# Fitting an antibody to a helical surface of prephenate dehydrogenase

A surface that mixes exposed hydrophobic side chains with amides and charges of both signs poses a chemical problem: a binder must cover the greasy parts without burying polar groups that lack a partner. Here that surface belongs to prephenate dehydrogenase from Idiomarinaceae, possibly a single domain of it, and the binder is an antibody Fv. All structures and outcomes below are computational predictions, untested by experiment.

Target sequence: MSDNLETVENKLQEHLQQLYRQVIDADQYLDDLRQQGKAKFQGIFAEQTVFESTGNRFQPYLNEIAANFEKWQHDKEDEQQLQLLVQQLQLMTETLARLKVIRQAG

Starting antibody: VH: QITLKESGPTLVKPTQTLTLTCTFSGFSKSSVLSIISWIRQPPGKALEWLALILPDDFKLNNPSLKSRLTVTKDTSKNQVVLTMTNMDPVDTATYYCARQTIRIRVVYWGQGTLVTVSS VL: DIQMTQSPSSLSTSVGDRVTITCRASQGINNNLAWYQQKPGKAPKLLIYEAKTLHSGVASRFSGSGSGTDFTFTISSLQPEDVATYFCQQYYDSLLTFGQGTKLEIK

A model of the two together, with the target as the first chain:
């Protein structure tokens, strides 16, 4: 039980580290598009998302994931919190991957 | 126990290159949360973030100083090095190395080193 | 670039008094705000993050409030050891910016 939770914790922590770099790169790209007048959206995600944050940058959403990860670390038996965290990580990862494909095509 | 200590010259002349070394300890080698950054504070003025480096060698510089700054690391010595070219008297400040979390808040600070730029 | 404006720039008050310092962001930053204490000749020390969350080991007389653009830092009962300069800092984007600081003194 505790060894499995420690393994999950380590994997989540590694995922957050990878996202940090990707978010910086993505946000710089979005800022460049906005300076060129090529980006018009007010939010990264549509309504009815697993995020409470809003913004036209990825960094605030990563900040929310990090905060929720820290909350889960203090109550690792909270399976609903873990499910939310995994859903947030998945949505971020998928969205950043789609952005990377769009950038390479353009 | 996490410690950070800045070392390097305390006096440089205008146009010279500043090199500062941050030596740190108490971090796990495999810790993915150990982001090292450089922050400066001119006398009587606000703190200014300069640059950061991640354990995987990813780097980010403050855009206003981007061409002047280089950050490197030497993991065998637990050191991060800041190089800043073409120093000017307006660059006189206390320079700190610090540890950030992935939420980009600064948790641990070195003691700082005052660098004076004058003829 | 997100600018952080603190008020007041300096404050002189008595031991036991309630101290209030404000910080305003040039745009919405959700709750992505930290407060630091810097004593003379020392590096800053993190007090509060997420606008309201006390960092580990920080005395309960310190508190934070606000969200969006307007934030408040409070010392409920000033102690002699609280003489310092206090800074806010946003981490909403990757370019970290700091308030100019508030110097707190005891009368």
């Amino acid at each position: 039980m505790s060894d499995n939770l420690e393994t999950v914790e380590n994997k989540l922590q590694e995922h957050l580290q990878q996202l940090y770099r990707q978010v910086i790169d993505a946000d710089q790209y979005l800022d460049d598009l906005r300076q060129q007048g090529k980006a018009k959206f007010q939010g990264i995600f549509a309504e009815q998302t697993v995020f409470e944050s809003t913004g036209n940058r990825f960094q605030p959403y990563l900040n929310e994931i990090a905060a929720n990860f820290e909350k889960w670390q203090h109550d690792k038996e909270d399976e609903q919190q873990l499910q939310l965290l995994v859903q947030q990580l998945q949505l971020m990862t998928e969205t950043l991957a789609r952005l990377k494909v769009i950038r390479q095509a353009g | 126990q996490i410690t950070l200590k800045e070392s390097g010259p305390t006096l440089v002349k205008p146009t010279q290159t500043l090199t500062l070394t941050c030596t740190f300890s108490g971090f796990s080698k495999s810790s993915v949360l150990s982001i090292i950054s450089w922050i400066r504070q001119p006398p009587g003025k606000a703190l200014e973030w300069l640059a950061l480096i991640l354990p995987d060698d990813f780097k980010l510089n403050n855009p206003s100083l981007k061409s002047r700054l280089t950050v490197t690391k030497d993991t065998s010595k637990n050191q991060v090095v800041l190089t800043m070219t073409n120093m000017d008297p307006v660059d006189t400040a206390t320079y700190y190395c610090a540890r950030q979390t992935i939420r980009i808040r600064v948790v641990y600070w070195g003691q700082g080193t005052l660098v004076t730029v004058s003829s | 670039d997100i600018q952080m404006t603190q008020s007041p720039s300096s404050l002189s008050t008595s031991v036991g008094d309630r101290v209030t310092i404000t910080c305003r962001a040039s745009q919405g930053i959700n709750n992505n705000l930290a407060w630091y204490q810097q004593k003379p000749g020392k590096a800053p020390k993190l007090l509060i993050y997420e606008a309201k969350t006390l960092h580990s080991g920080v005395a309960s007389r310190f508190s934070g409030s606000g969200s969006g653009t307007d934030f408040t830092f409070t010392i409920s009962s000033l102690q002699p050891e609280d003489v310092a300069t206090y800074f806010c800092q946003q981490y909403y984007d990757s370019l970290l910016t700091f308030g100019q600081g508030t110097k707190l003194e005891i009368k």

The prefixes H: and L: mark the antibody's heavy and light chains, and target residues have no prefix. Numbering is sequential along each chain.

Initially, the heavy chain covers the target helix bearing Leu16, Tyr20, Arg21, Ile24 and Asp25, and its CDR-H3 loop reaches Ala66 and Glu70 on another helix. The light chain meets Arg57, Pro60 and Asn63. Each design is made from, and compared with, the reference: the best design so far, beginning with the starting antibody.

## Design 1

With H:Leu33 to His and L:Glu50 to Tyr, predicted binding is essentially unchanged. The CDR-H1 histidine only grazes Gln17, as leucine does. In CDR-L2, tyrosine lies against Glu64 and Ala67, where glutamate hardly reaches the target, and neighboring L:Tyr49 gains a hydrogen bond to Glu70. Added contacts need not bring a net benefit, and neither substitution is kept.

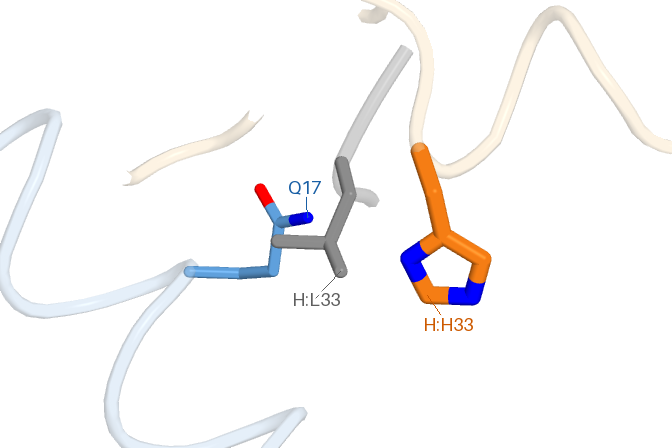
H:Leu33 to His near Gln17, with the old binder overlaid on the new pose, the old side chain gray, the new one orange and the target blue. Each close-up shows one of several predicted models, with close polar atoms joined by dashes; the discussion ignores those that don't recur across predictions.

## Design 2

H:Val32 to Ser and L:Glu50 to Thr leave predicted affinity about the same. Serine gives up valine's packing against Gln13 and Gln17, while threonine makes no lasting contact. These positions appear to tolerate small polar residues, and the reference stays.

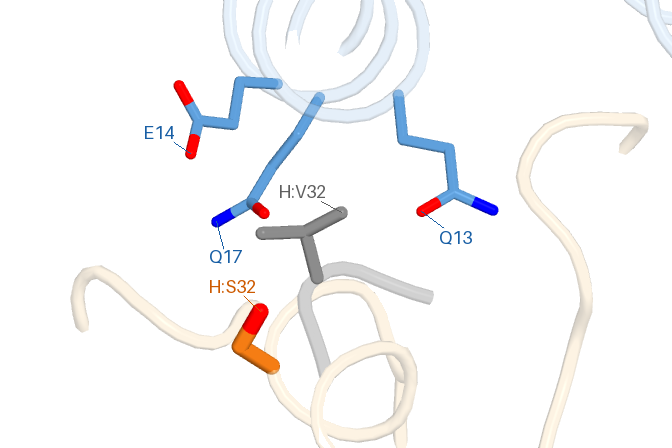
H:Val32 to Ser beside Gln13, Glu14 and Gln17.

## Design 3

Combining H:Leu54 to Phe with L:Tyr92 to Leu greatly reduces predicted binding. In the reference, H:Leu54 in CDR-H2 rests on Tyr20 and Arg21, and L:Tyr92 in CDR-L3 covers Pro60. The altered antibody cannot be placed reliably, so its contacts are unknown. Crowding by the larger phenylalanine is one possibility.

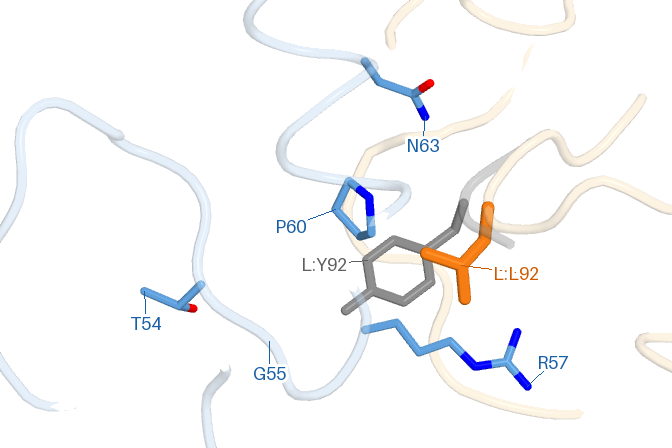
L:Tyr92 to Leu with Arg57, Pro60 and Asn63.

## Design 4

The pair H:Asp56 to Tyr and L:Tyr91 to Ile is computed to be strongly unfavorable. It removes a CDR-H2 carboxylate near Arg21 and a CDR-L3 ring that lies against Asn63. The backbone of L:Tyr91 also hydrogen-bonds to Asn63, and a beta-branched isoleucine might disturb that geometry, but no dependable structure emerges to show it.

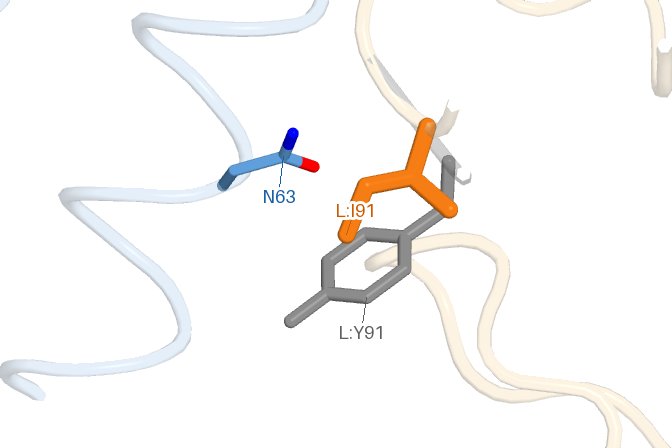
L:Tyr91 to Ile next to Asn63.

## Design 5

Predicted affinity is much lower with H:Ile102 to Glu and L:Tyr92 to Arg, and the binding pose becomes uncertain. H:Ile102 normally sits against Leu16 and Ala66, which offer a carboxylate no partner. The arginine replaces a ring on Pro60 and could bring positive charge near Arg57. Either mismatch could account for the loss.

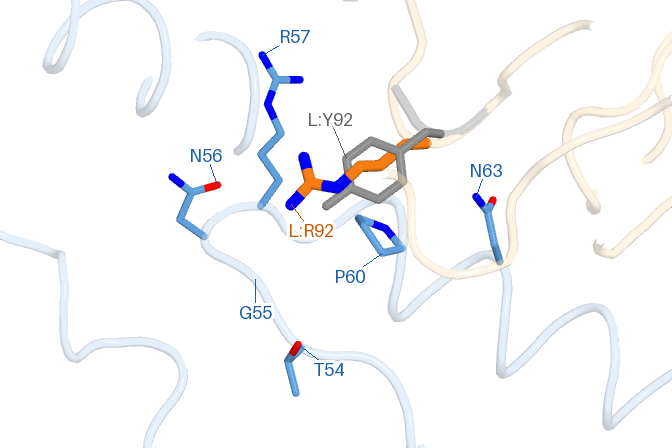
L:Tyr92 to Arg with Asn56, Arg57, Pro60 and Asn63.

## Design 6

H:Leu33 to Val together with L:Asn32 to Tyr sharply reduces predicted binding. H:Leu33 only brushes Gln17, whereas L:Asn32 in CDR-L1 both touches Asn63 and hydrogen-bonds to it. Amides pair well because each can donate and accept hydrogen bonds. Losing that pairing is a plausible cause, though the new complex is too uncertain to interpret.

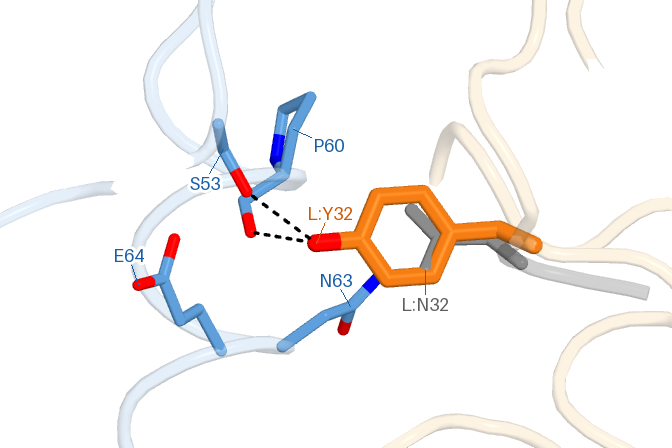
L:Asn32 to Tyr among Ser53, Pro60, Asn63 and Glu64.

## Design 7

L:Asn32 to Tyr, now paired with L:Ser94 to Asn, is computed to be highly unfavorable, again without a trustworthy pose. The original serine makes only glancing contact with Ile24 and Gln59. Suspicion falls on the tyrosine shared with design 6, although it is not tested alone.

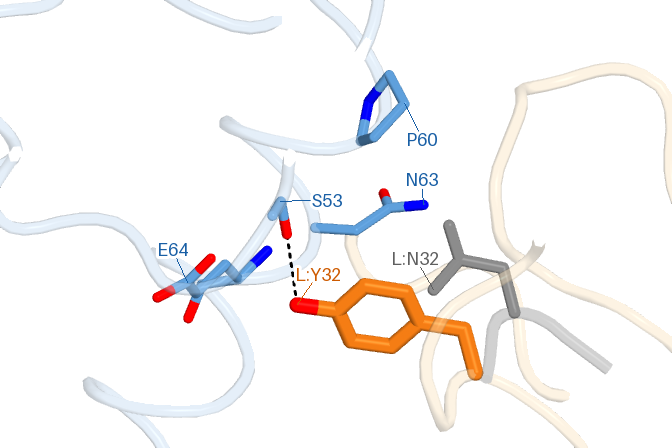
L:Asn32 to Tyr in this design, with Ser53, Pro60, Asn63 and Glu64.

## Design 8

After H:Leu52 to Asn and H:Leu60 to His, both in CDR-H2, predicted binding is about unchanged. Asparagine adds a hydrogen bond to Tyr20 where leucine has no steady contact, and histidine takes over the packing against Ile24. The new bond may only repay the cost of stripping water from the amide. Neither substitution is carried forward from this design.

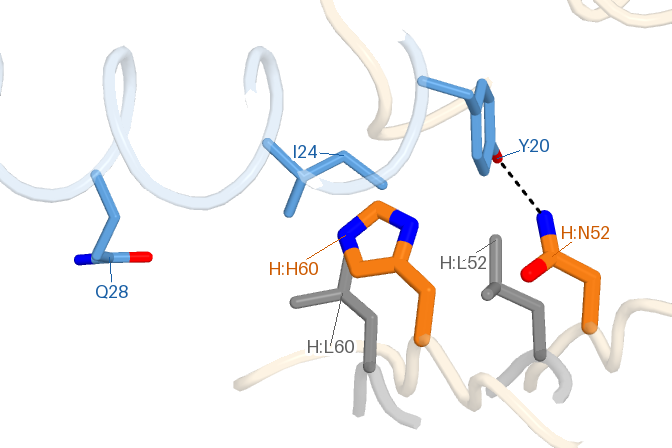
H:Leu60 to His and H:Leu52 to Asn with Tyr20, Ile24 and Gln28.

## Design 9

H:Phe58 to Tyr with H:Leu60 to His improves predicted binding. Tyrosine preserves the ring's packing against Arg21 and Ile24 and adds a hydrogen bond to Asp25, a natural partner for a hydroxyl. Histidine again rests on Ile24, and H:Leu52 now settles against Tyr20.

Since the histidine also appears in the neutral design 8, tyrosine is the likelier contributor, but the two are not cleanly separated. Both substitutions enter the new reference.

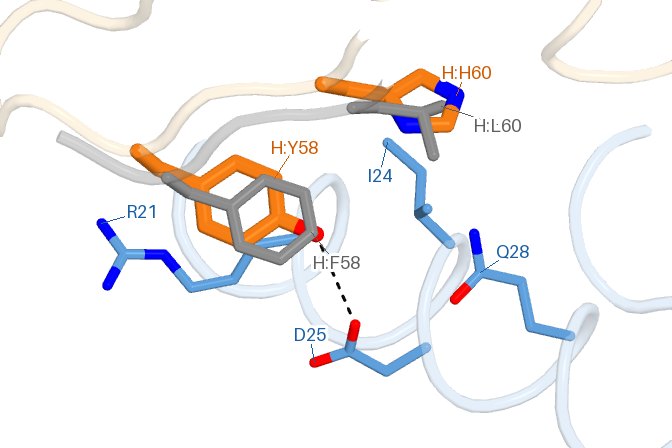
H:Phe58 to Tyr and H:Leu60 to His with Arg21, Ile24, Asp25 and Gln28.

## Design 10

With H:Leu54 to Ile and L:Asn32 to Glu, predicted affinity is far lower. Isoleucine loses leucine's packing against Tyr20 and merely skims Gln17, suggesting that shape matters even between isomers. Glutamate retains the packing and hydrogen bond with Asn63, but may pay a price for placing a charge there.

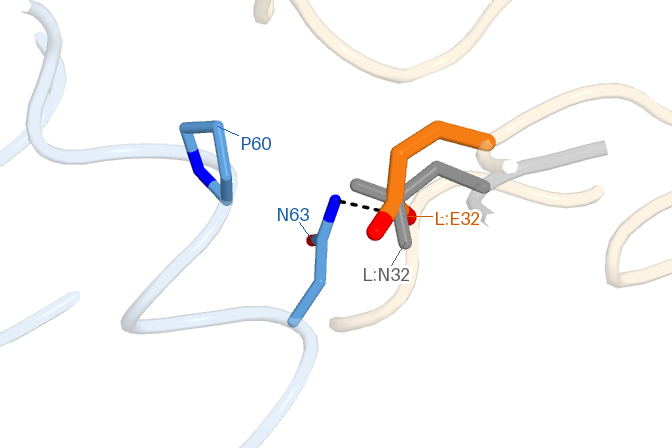
L:Asn32 to Glu beside Pro60 and Asn63.

## Design 11

L:Asn30 to Ile and L:Tyr91 to Glu are computed to be roughly neutral together. Isoleucine forfeits a CDR-L1 hydrogen bond to the Thr54 backbone. Glutamate loses the ring's packing against Asn63 but keeps the backbone hydrogen bond. New hydrogen bonds elsewhere, including H:Gln100 to Tyr20 and L:Gln27 to Asn56, may compensate. Design 9 remains the reference.

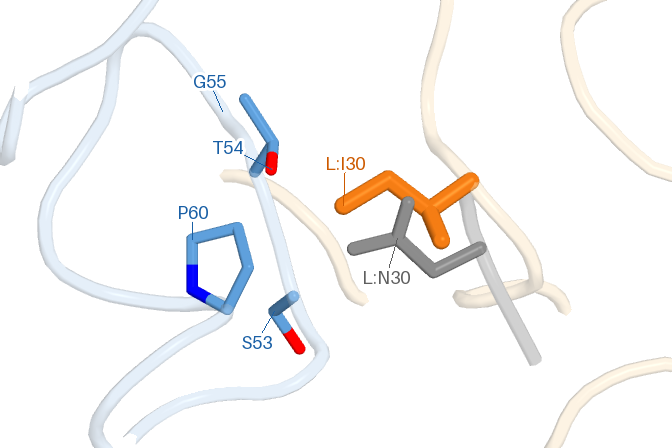
L:Asn30 to Ile with Ser53, Thr54, Gly55 and Pro60.

## Design 12

Predicted binding holds about level with H:Asp56 to Glu and H:Arg103 to Leu. In the current reference, H:Asp56 forms a salt bridge with Arg21, which glutamate preserves. Leucine stays against Ala66 but loses arginine's other contacts, including its salt bridge to Glu70. That bridge seems dispensable, perhaps because H:Arg105 also pairs with Glu70. Neither substitution is kept.

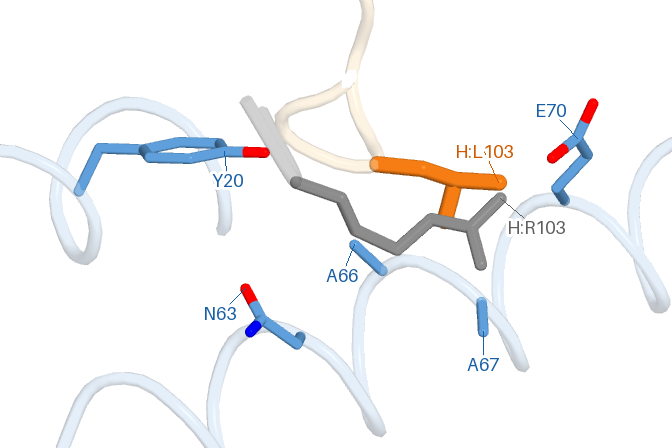
H:Arg103 to Leu with Tyr20, Asn63, Ala66, Ala67 and Glu70.

## Design 13

Pairing H:Arg103 to Leu with L:Tyr91 to Met lowers predicted affinity. Leucine touches Asn63 and Ala66 but gives up Ala67 and Glu70, while methionine keeps only the backbone hydrogen bond to Asn63. Similar losses are tolerated separately in designs 11 and 12. They may add up here, but the contacts do not settle the matter.

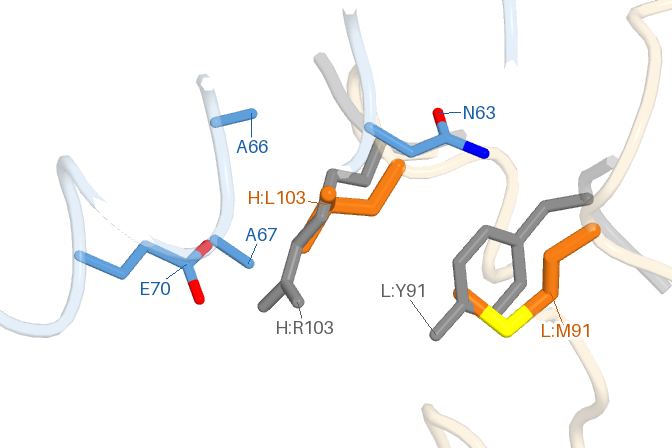
H:Arg103 to Leu and L:Tyr91 to Met with Asn63, Ala66, Ala67 and Glu70.

## Design 14

H:Arg103 to Ser with L:Tyr92 to Asp is computed to be favorable. Serine gives up arginine's packing and its bridge to Glu70. Aspartate stays on Pro60 but lacks tyrosine's packing against Arg57. Elsewhere, H:Val32 gains contact with Gln13, and L:Asn30 with Ser53.

The substituted residues' own contacts do not explain the gain. Smaller side chains may let the loops settle, or negative charge near Arg57 may help. Both substitutions are carried forward, and this design becomes the reference.

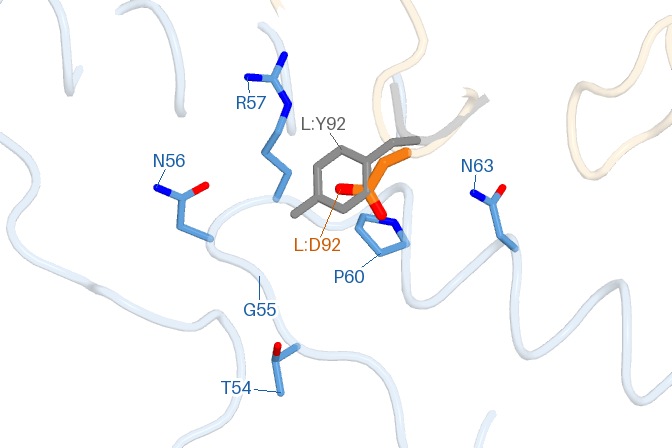
L:Tyr92 to Asp with Asn56, Arg57, Pro60 and Asn63.

## Design 15

Predicted binding is reduced by H:Leu54 to Trp with L:Asn32 to Tyr. Tryptophan reaches Gln17 as well as Tyr20, but H:Ile35 loses Tyr20, and H:Tyr58 loses its packing and hydrogen bond with Asp25. The new tyrosine trades the hydrogen bond to Asn63 for bonds to Ser53 and the backbone of Pro60 and Glu64. The larger residues seem to gain contacts at the expense of more useful ones.

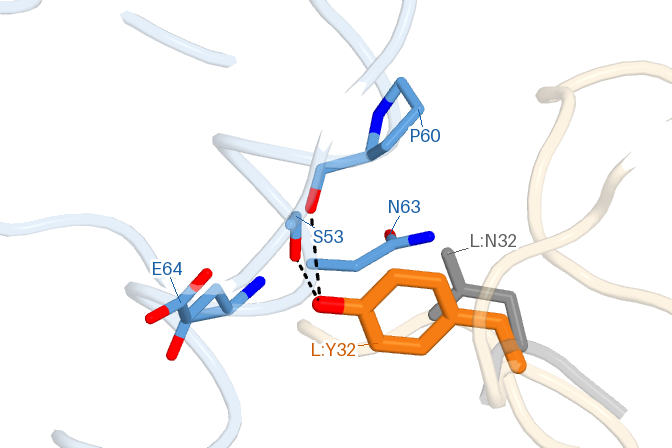
L:Asn32 to Tyr alongside Ser53, Pro60, Asn63 and Glu64.

## Design 16

H:Ser30 to Thr and H:Leu54 to Trp give lower predicted affinity. The CDR-H1 substitution removes only a faint contact with Gln13. Tryptophan again spans Gln17 and Tyr20, and H:Tyr58 again separates from Asp25, suggesting that the bulky indole shifts how CDR-H2 sits on the helix.

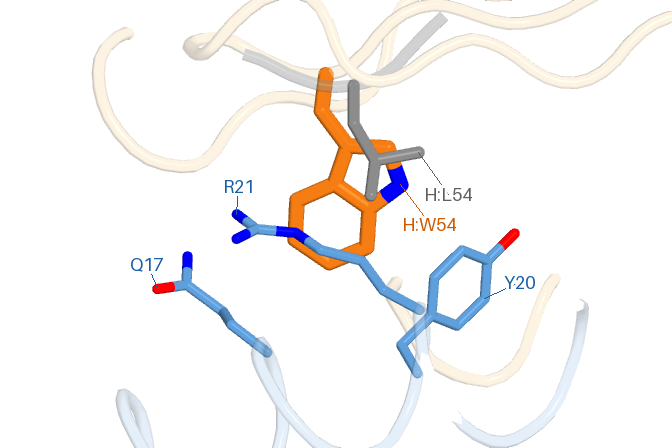
H:Leu54 to Trp with Gln17, Tyr20 and Arg21.

## Design 17

The combination of H:Leu54 to Trp and L:Ser94 to Asn is computed to be unfavorable. Asparagine, like serine, scarcely meets Ile24 and Gln59. Tryptophan adds contact with Gln17, while H:Ile35 leaves Tyr20 and H:Tyr58 leaves Asp25. The Asp25 bond disappears in every design with this tryptophan, which strengthens the inference that it disturbs its neighbors.

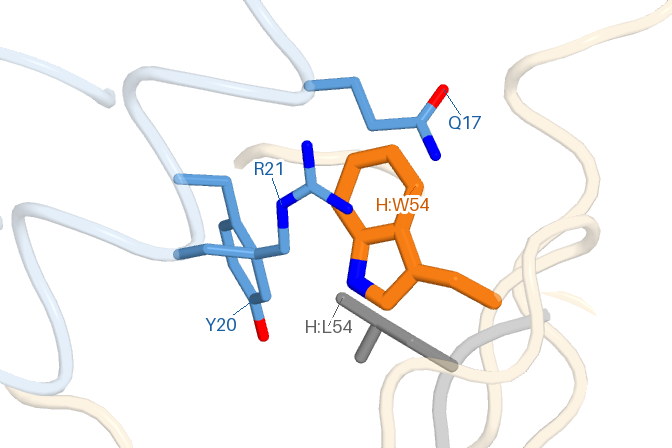
H:Leu54 to Trp in this design, beside Gln17, Tyr20 and Arg21.

## Design 18

With H:Val32 to Lys and L:Asp92 to Tyr, predicted binding is reduced. Lysine loses valine's packing against Gln13, although H:Leu33 takes up contact there. The restored tyrosine regains Arg57, while L:Asn30 loses Ser53. This fits a benefit from aspartate at L:92, but the lysine could equally be responsible. The reference stays.

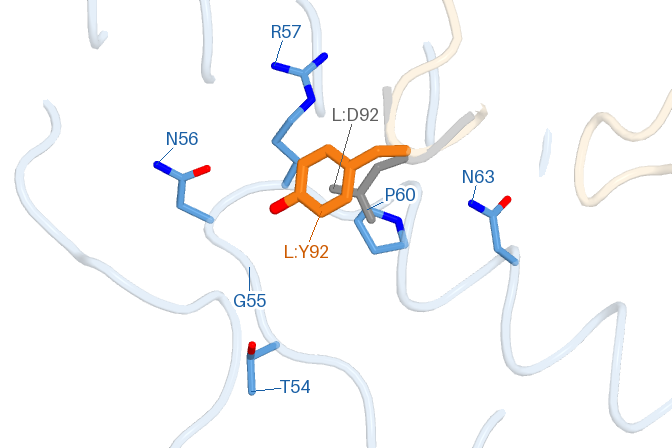
L:Asp92 to Tyr with Asn56, Arg57, Pro60 and Asn63.

## The resulting antibody

Design 14 is the best overall, with much higher predicted affinity than the starting antibody and a confidently modelled interface. It carries H:Phe58 to Tyr, H:Leu60 to His, H:Arg103 to Ser and L:Tyr92 to Asp.

Final antibody: VH: QITLKESGPTLVKPTQTLTLTCTFSGFSKSSVLSIISWIRQPPGKALEWLALILPDDYKHNNPSLKSRLTVTKDTSKNQVVLTMTNMDPVDTATYYCARQTISIRVVYWGQGTLVTVSS VL: DIQMTQSPSSLSTSVGDRVTITCRASQGINNNLAWYQQKPGKAPKLLIYEAKTLHSGVASRFSGSGSGTDFTFTISSLQPEDVATYFCQQYDDSLLTFGQGTKLEIK

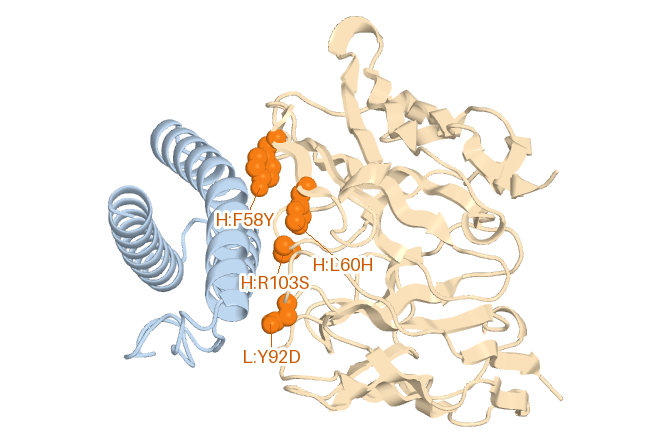
The whole final complex, with the target pale blue, the antibody pale orange and the side chains that differ from the start as orange spheres.

## What this target wants

Because substitutions come in pairs, preferences at single positions are inferences. The predictions favor an aliphatic center, with H:Ile35, H:Leu54 and H:Ile104 around Tyr20, and H:Ile102 against Leu16 and Ala66. Beside it, they favor a hydroxyl-bearing ring at H:58 that covers Arg21 and Ile24 while bonding to Asp25. Either histidine or leucine at H:60 can cover Ile24.

Asn63 appears best served by a small neutral amide at L:32 and the backbone of L:91. Complementary charges surround these contacts: H:Asp56 with Arg21, H:Arg105 with Glu70, and L:Asp93 with Arg57. Serine at H:103 and aspartate at L:92 are favored as a pair.

The predictions argue against aromatic or beta-branched residues at H:54, tyrosine or glutamate at L:32, and, more tentatively, a carboxylate at H:102, isoleucine at L:91, or leucine or arginine at L:92. Above all, they disfavor added bulk that wins new contacts while displacing well-matched ones.